# Mutating a nanobody against a PadR family regulator

Our target was a DNA-binding transcriptional regulator of the PadR family.

Target sequence: MKDDTTESGDAHSCDPAGNPAHFPSTVAPPADEDPTLATHEQELRRGTVVFASLVACRSPQYGYSLLSTLTEAGIPTEANTLYPLLRRLEKQGLLTAEWNTEQTRPRKYYTVTDKGAEVADRLHSHWLALNSSITTLWKEGTR

Starting nanobody, numbered sequentially along its chain: EVQLVESGGGLVQAGGSLRLSCVASGISISNKNLAWYRQPPGNERDWVATIVRDSPYYADSVKGRFTVSRDNAKNTLYLQMNSLEPEDTATYYCWDVSRRIWGQGTLVTVSS

A model of the two together, with the target as the first chain:
């Protein structure tokens, strides 16, 4: 229960990370992942969460629905990362937050502002340029 | 003073169409993020559609039936509502996302 609006239980956390339910698994997972690779994969994703959150909030998003939306888009994010980010984006004027108070539990939803949409467009353009540059380097290295 | 004023609501039979208008004054709506919400009687205010710059986004319940658009020359946001159902009965509100300004609302009643 990680509605940042209706549950003031834990300090600064936190929906449970990911669903603990049994995945449709095959054989046992491989041995431990390389922590060095995991660190660099995390660094590679860093920064995209901001832009992805602004884009997803072009439709109104509750915090938990945004977690699902990002995961389905292939950008999985932890609640303990996402909720502080949302508060920061709101403070910066990139998102606006409203309360839906007609339900049993009030829930806060976020929508991208004019400024936030402009920032998202600029970040998207920068990402495309960076992706093109990296792809060029990759191709040059394999020739 | 910034104001949003909705109009075009009324009584319509199921399967019919209606076009709502939201006229802005005190600001230009050009390139502004604007939205339509609705509040059915006795229920919470539900999101209907948002226009982010010129890109529209819709709630699943209205997708394919409703169209949001803007006319910068008239400083007006529109909601074209087709194939109306009784469940579309609500007061419809226009919203300026960034300024957090709501209009007064216009009532739409869809009879069977």
């Amino acid at each position: 229960m990680k509605d940042d609006t209706t549950e003031s239980g834990d300090a600064h956390s936190c929906d449970p990370a990911g669903n603990p339910a049994h995945f449709p698994s095959t054989v046992a997972p491989p041995a431990d992942e390389d922590p060095t690779l995991a660190t660099h994969e995390q660094e590679l994703r860093r920064g995209t969460v901001v832009f992805a959150s602004l884009v997803a909030c072009r439709s109104p998003q509750y915090g938990y629905s945004l977690l699902s939306t990002l995961t389905e888009a292939g950008i999985p994010t932890e609640a303990n990362t996402l909720y502080p980010l949302l508060r920061r984006l709101e403070k910066q004027g990139l998102l606006t937050a409203e309360w839906n108070t007609e339900q049993t539990r009030p829930r806060k939803y976020y929508t991208v502002t004019d400024k936030g949409a402009e920032v998202a467009d600029r970040l998207h353009s920068h990402w495309l340029a960076l992706n093109s540059s990296i792809t060029t380097l990759w191709k040059e290295g394999t020739r | 003073e910034v104001q949003l004023v909705e109009s075009g609501g009324g009584l319509v039979q199921a399967g019919g169409s209606l076009r709502l208008s939201c006229v802005a004054s005190g600001i230009s709506i050009s390139n502004k993020n604007l939205a339509w919400y609705r509040q059915p009687p006795g229920n919470e205010r539900d999101w209907v559609a948002t226009i982010v710059r010129d890109s529209p986004y819709y709630a699943d319940s209205v997708k394919g039936r409703f169209t949001v658009s803007r006319d910068n020359a008239k400083n007006t946001l529109y909601l074209q509502m087709n194939s109306l159902e009784p469940e579309d009965t609500a007061t419809y509100y226009c919203w300026d996302v960034s300024r957090r300004i709501w209009g007064q609302g216009t009532l739409v009643t869809v009879s069977s």

The structures and binding effects that follow all came from computation, so please don't take them as laboratory measurements.

## Round 1: V97A

We began in the binder's CDR3, where Val97 rested against the target's Thr96 and Thr111. The V97A variant was predicted to bind less tightly than the starting design, which remained our reference, the best design so far.

The variant could not be placed reliably on the target. In this sequence, valine's extra methyl groups may have helped steady the loop.

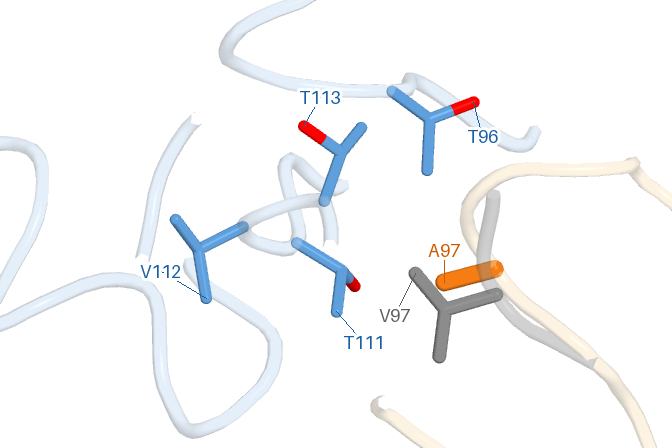
V97A, with the old side chain in gray, the new one in orange, and target residues Thr96, Thr111, Val112 and Thr113 in blue. The close-ups each come from a single predicted structure, whose polar contacts are dashed; only those that persist from model to model count as bonds in the text.

## Round 2: S98D

Let's talk about S98D. The binder's Ser98 hydrogen-bonded to both the backbone and the side chain of target Asp114. The mutation badly hurt predicted binding and was dropped.

No dependable pose emerged, but the chemistry suggested a reason. Aspartate lacks serine's hydroxyl donor, and it would have brought a negative charge right up to another.

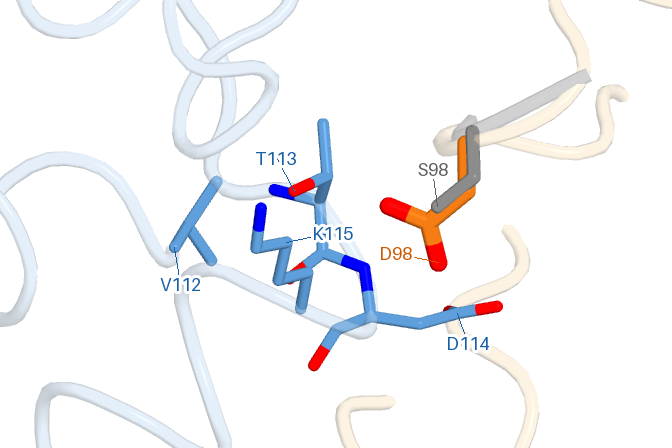
S98D overlaid on the reference pose, beside target Thr113, Asp114 and Lys115.

## Round 3: N33F

Over in CDR1, the binder's Asn33 hydrogen-bonded to the backbone of target Val112 and Thr113, while its own backbone bonded to target Asp114. N33F made modelled binding much weaker, so we kept asparagine.

Where the ring would sit was uncertain. Phenylalanine is bulkier and has no polar groups, so it probably could not stand in for an amide against the target's backbone.

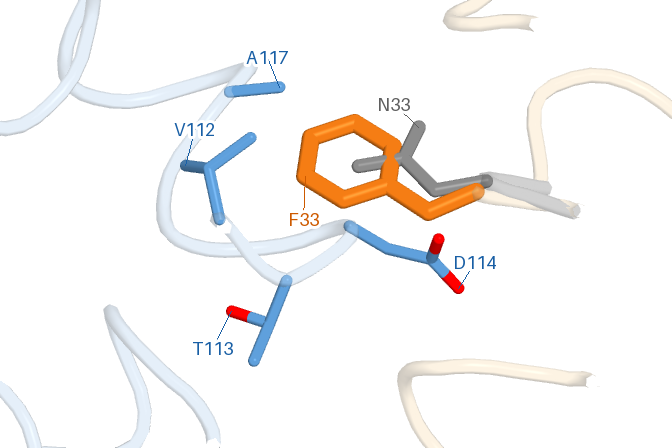
N33F overlaid on the reference pose, near target Val112, Thr113 and Asp114.

## Round 4: S98N

S98N put a neutral amide in place of the binder serine that held target Asp114. The direction for predicted binding was sharply downward, and the reference stood.

The new contacts could not be assigned with confidence. Notice, though, that asparagine added no charge, so repulsion was unlikely to be the whole story here. The size and geometry of serine probably mattered too.

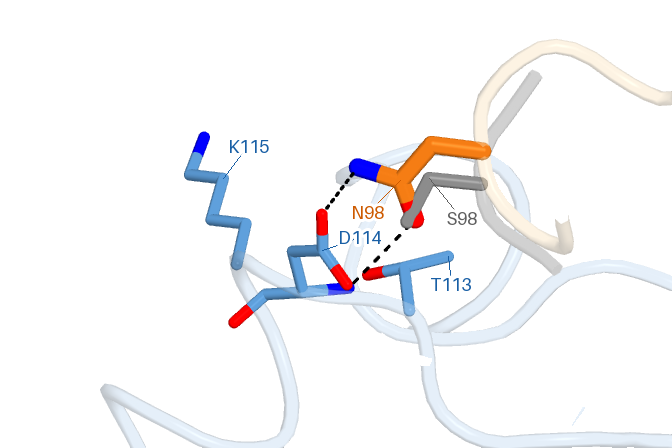
S98N beside target Thr113, Asp114 and Lys115.

## Round 5: T50A and S98N

Next, S98N was paired with T50A. The binder's Thr50, in CDR2, only grazed target Arg58, while Ser98 bonded to target Asp114. For this variant, modelled association was strongly disfavored relative to the reference, and neither mutation was kept.

No clear binding arrangement appeared. S98N had done comparable damage alone, so all we learned about T50A was that it offered no rescue.

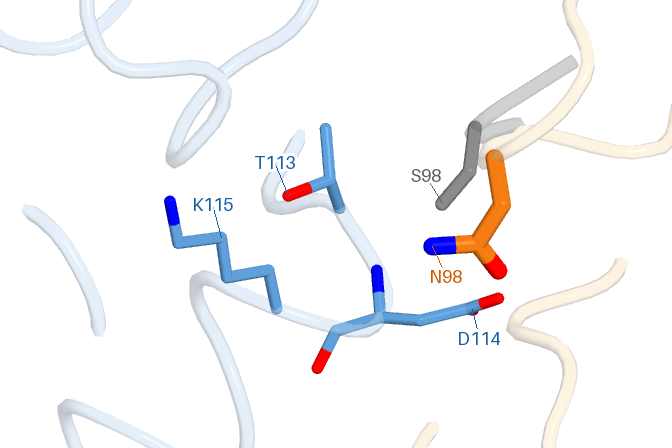
S98N from the double mutant, overlaid on the reference pose near target Thr113, Asp114 and Lys115.

## Round 6: W95K

In CDR3, the binder's Trp95 lay against Glu98 on a target strand. With W95K, predicted affinity fell steeply, leaving the reference unchanged.

You might have expected a salt bridge, but there was no trustworthy pose to show one. Perhaps a flexible, charged chain was a poor substitute for the flat surface of a ring.

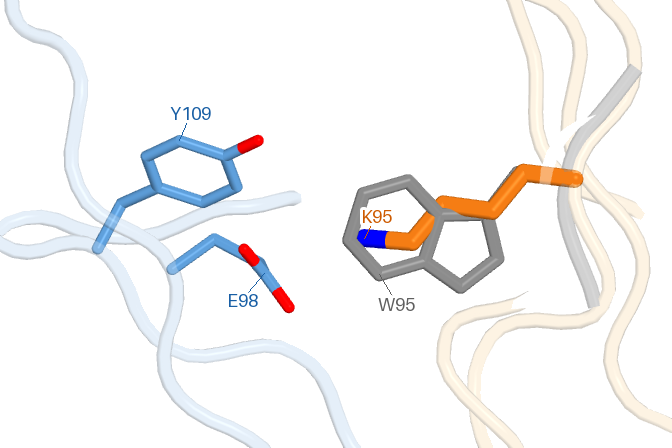
W95K overlaid on the reference pose, with target Glu98 and Tyr109.

## Round 7: R53H and S98G

R53H changed the binder's CDR2 arginine, which formed a salt bridge with target Asp121, and S98G removed the hydroxyl facing target Asp114. This variant was predicted to bind far less tightly than the reference and was set aside.

Its placement was unresolved. The shorter, mostly neutral histidine could have lost the salt bridge, and glycine could have loosened CDR3, but we could not separate the two.

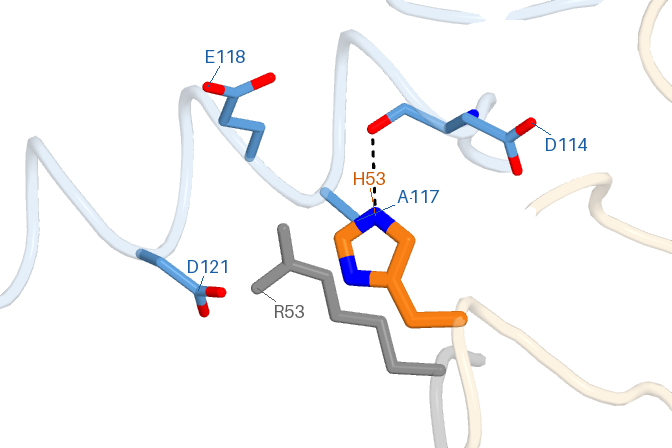
R53H with target Asp114, Ala117, Glu118 and Asp121.

## Round 8: T50A and S98T

Now let's consider T50A with S98T. On the binder, Thr50 brushed target Arg58, and Ser98 hydrogen-bonded to target Asp114. Together the mutations hurt computed binding severely, and both were discarded.

We got no reliable view of the new contacts. Threonine retained a hydroxyl, so its added methyl may have crowded the site, although T50A could have shared the blame.

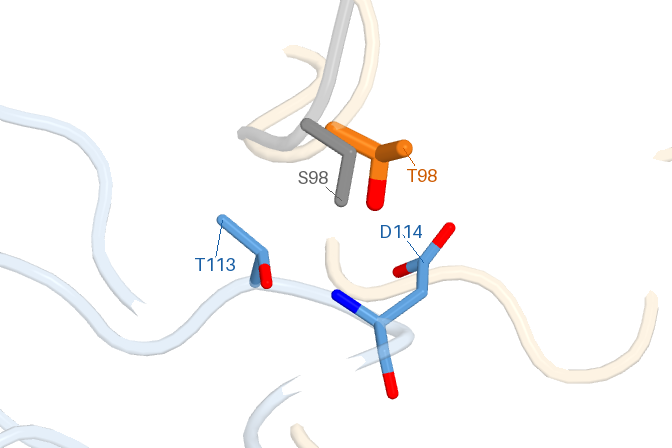
S98T overlaid on the reference pose, next to target Thr113 and Asp114.

## Round 9: T50V and R99K

T50V altered the binder's glancing contact with target Arg58, while R99K replaced the CDR3 arginine salt-bridged to target Asp114. The pair made predicted binding much weaker, and the reference held.

There was no convincing pose to inspect. Lysine preserved the charge, so arginine's reach and forked tip may have mattered, or Thr50's hydroxyl may have supported the binder's own structure.

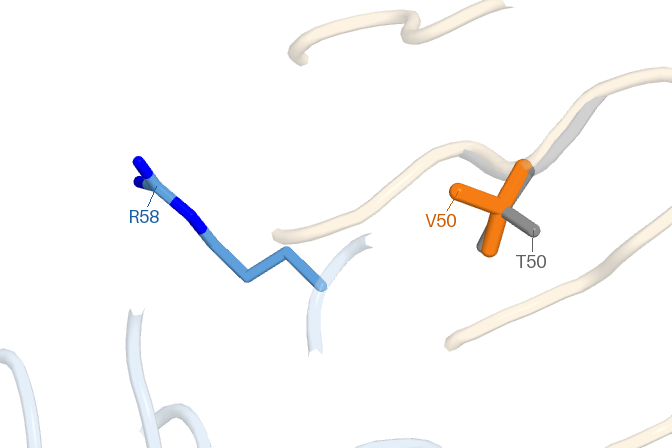
T50V overlaid on the reference pose, near target Arg58.

## Round 10: N33L and W95Y

N33L replaced the binder amide bonded to the backbone of target Val112 and Thr113, and W95Y changed the ring lying on target Glu98. Predicted binding moved a long way downward, so neither went forward.

The complex was too uncertain to read. Leucine, like phenylalanine earlier, could not supply side-chain hydrogen bonds. That may have been enough to explain the result, leaving tyrosine's effect unknown.

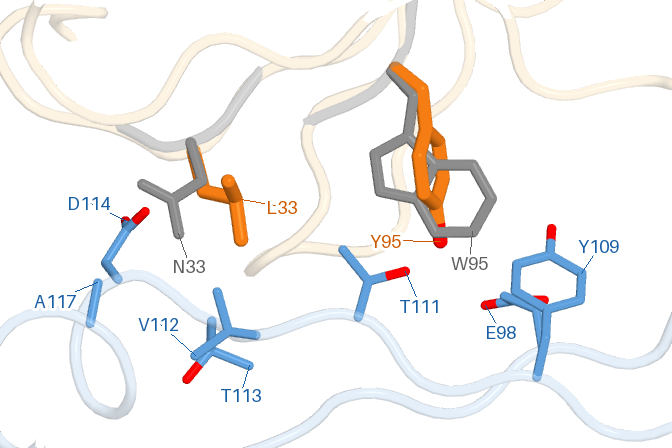
N33L and W95Y overlaid on the reference pose, with target residues including Glu98, Val112, Thr113 and Asp114.

## Round 11: S98K and R100W

S98K and R100W both fell in the binder's CDR3. Ser98 engaged target Asp114, while Arg100 hydrogen-bonded to target Thr96 and the Ala97 backbone and formed a salt bridge with target Glu98. Computed association was heavily disfavored relative to the reference, which we retained.

No settled pose was found. Lysine was plausibly too long for serine's place, and tryptophan lacked arginine's charge. Either could have been costly.

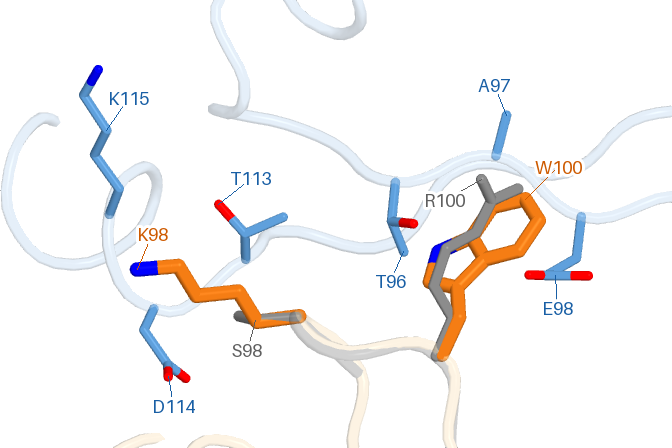
S98K and R100W overlaid on the reference pose, with target residues including Thr96, Ala97, Glu98 and Asp114.

## Round 12: Y57F

Back in CDR2, the binder's Tyr57 both leaned on target Arg58 and hydrogen-bonded to it. For Y57F, predicted affinity rose, and this variant became the reference.

Phe57 kept the packing without the hydrogen bond. Nearby, binder Val52 gained contact with target Val112, and binder Arg53 with target Ala117. The ring seemed to be the useful part, and losing the hydroxyl may have let CDR2 settle more snugly.

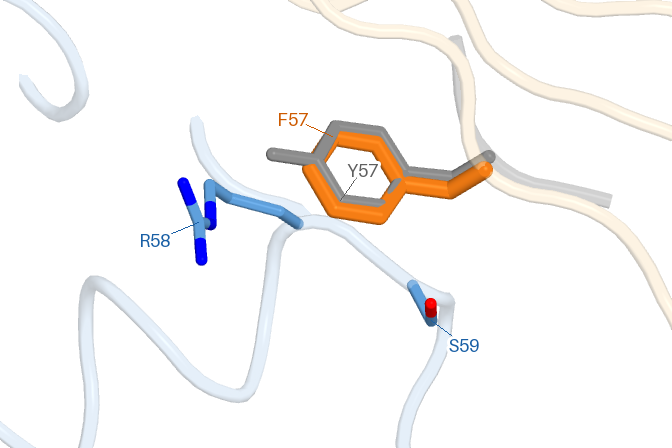
Y57F beside target Arg58 and Ser59.

## Round 13: V97A

V97A now came on top of Y57F, where the binder's Val97 rested on target Thr111. The variant was predicted to bind about as tightly as the reference, so valine stayed.

Ala97 only skimmed target Thr96, Thr111 and Val112. Binder Trp95 picked up contact with target Thr111, while binder Arg53 lost its contact with target Ala117. Those shifts may have balanced out. Compare the first round: the same mutation fared differently in a different background.

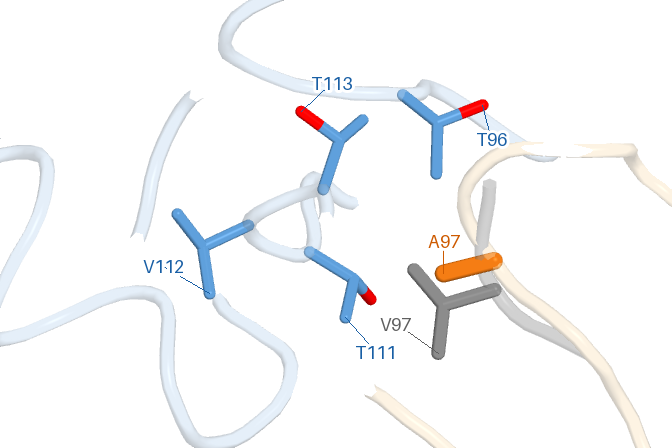
V97A with target Thr96, Thr111, Val112 and Thr113.

## Round 14: R100P

Let's turn to R100P. In the reference, the binder's Arg100 bonded to the backbone of target Ala97 and paired with the charge of target Glu98. The mutation greatly hurt predicted binding and was not kept.

The variant had no well-defined position on the target. Proline could reproduce neither interaction, and its rigid ring may also have bent CDR3.

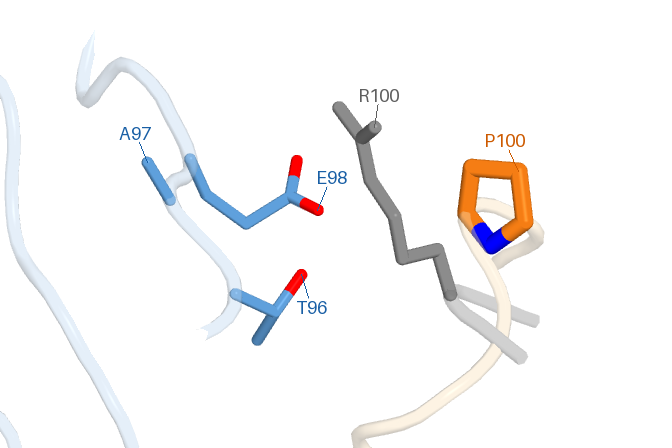
R100P overlaid on the reference pose, near target Thr96, Ala97 and Glu98.

## Round 15: V52L

The binder's Val52, in CDR2, nestled against target Arg58 and Val112. V52L made computed binding far weaker, so valine remained.

Leucine's contacts could not be established. Since both residues are hydrophobic, shape was the likelier problem: a longer side chain, branching farther out, may not have fitted.

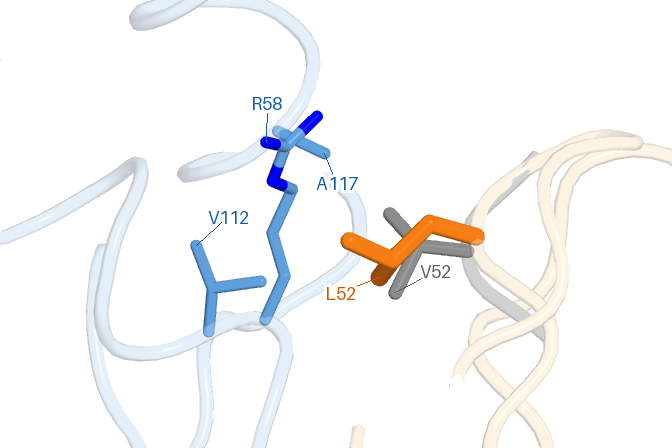
V52L overlaid on the reference pose, with target Arg58, Val112 and Ala117.

## Round 16: W95H

W95H put a smaller, more polar ring where the binder's tryptophan pressed on target Glu98. The direction for predicted binding was upward, and W95H joined Y57F in the reference.

His95 hydrogen-bonded to target Glu98. Binder Ser98 gained packing against target Thr113, as did binder Arg100 against target Glu98, although binder Val52 lost touch with target Val112. A compact ring able to donate a hydrogen bond probably suited the glutamate and let CDR3 draw closer.

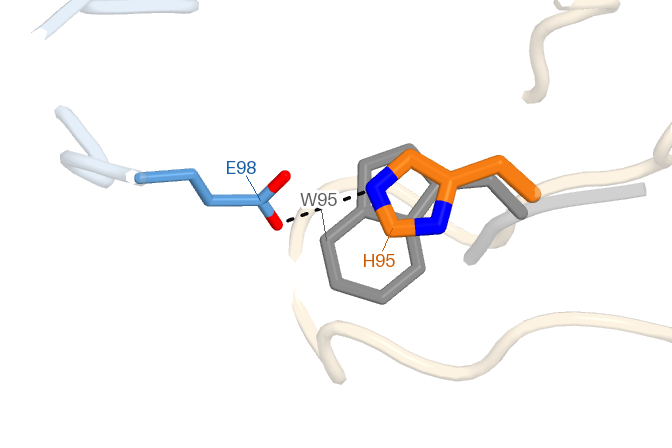
W95H beside target Glu98.

## Round 17: D54G and V97A

Here D54G accompanied V97A. The binder's Asp54, in CDR2, had no consistent target contact, and its Val97 sat against target Thr111. Modelled association was favored over the reference, so both mutations were carried forward.

Gly54 likewise found no steady partner, and Ala97 lightly brushed target Thr96, Glu98 and Thr111. Elsewhere, binder Arg53 gained packing against target Glu118, and binder Arg100 gained a salt bridge to target Glu90 and a hydrogen bond to target Thr96. Shedding a negative charge may have suited this acidic surface, or smaller residues may have let the loops adjust. Neither mutation could be credited alone.

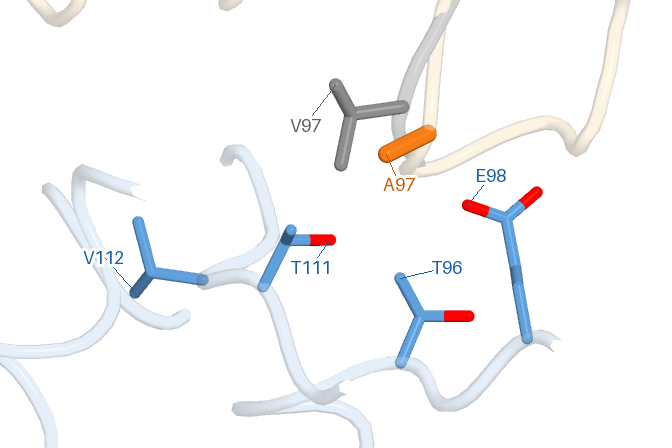
V97A with target Thr96, Glu98, Thr111 and Val112.

## Round 18: V52I and H95F

V52I enlarged the binder valine touching target Arg58, and H95F replaced the histidine bonded to target Glu98. Predicted affinity fell far below that of the reference, and both were rejected.

Ile52 touched target Ala117 instead, and Phe95 lay on target Glu98 without a hydrogen bond. Binder Arg100 traded its bonds to target Glu90 and Thr96 for a salt bridge with target Glu98, and binder Asn33 lost its bond to the target's Thr113 backbone. Extra bulk, the missing donor, or both may have shifted the interface.

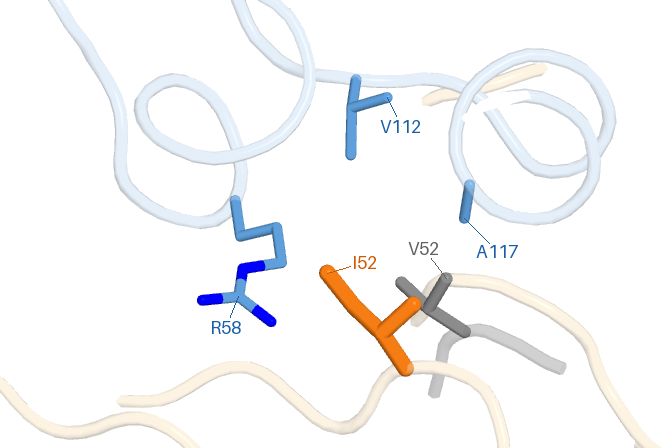
V52I with target Arg58, Val112 and Ala117.

## What the predictions favored

The best design carried D54G, Y57F, W95H and V97A. It was predicted to bind far better than the start, with moderate confidence in its modelled interface.

Final sequence: EVQLVESGGGLVQAGGSLRLSCVASGISISNKNLAWYRQPPGNERDWVATIVRGSPFYADSVKGRFTVSRDNAKNTLYLQMNSLEPEDTATYYCHDASRRIWGQGTLVTVSS

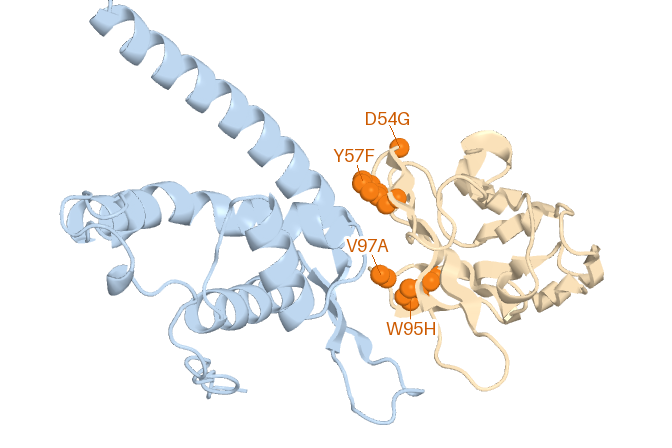
The whole final complex, with the target in pale blue, the binder in pale orange, and side chains that differ from the start as orange spheres.

So what did this target want? The predictions favored a polar network around target Val112, Thr113 and Asp114, supplied by the binder's Asn33 amide, small Ser98 hydroxyl and charged Arg99. Binder Arg53 and Arg100 met further target acids, Asp121 and Glu90 in the final model. Arg53 and Arg99 were only mutated alongside other residues, so their individual importance was less certain.

Against target Arg58, the predictions preferred valine at binder position 52 and phenylalanine at 57. Facing target Glu98, they preferred a compact, hydrogen-bonding histidine at binder position 95, while alanine at 97 depended on its background. Framework contacts, such as binder Trp47 on target Ser59 and Pro60, went untested.

As for what to avoid in the binder, the predictions argued against replacing Ser98, putting hydrophobic residues at 33, enlarging Val52, placing lysine at 95, or giving up Arg100.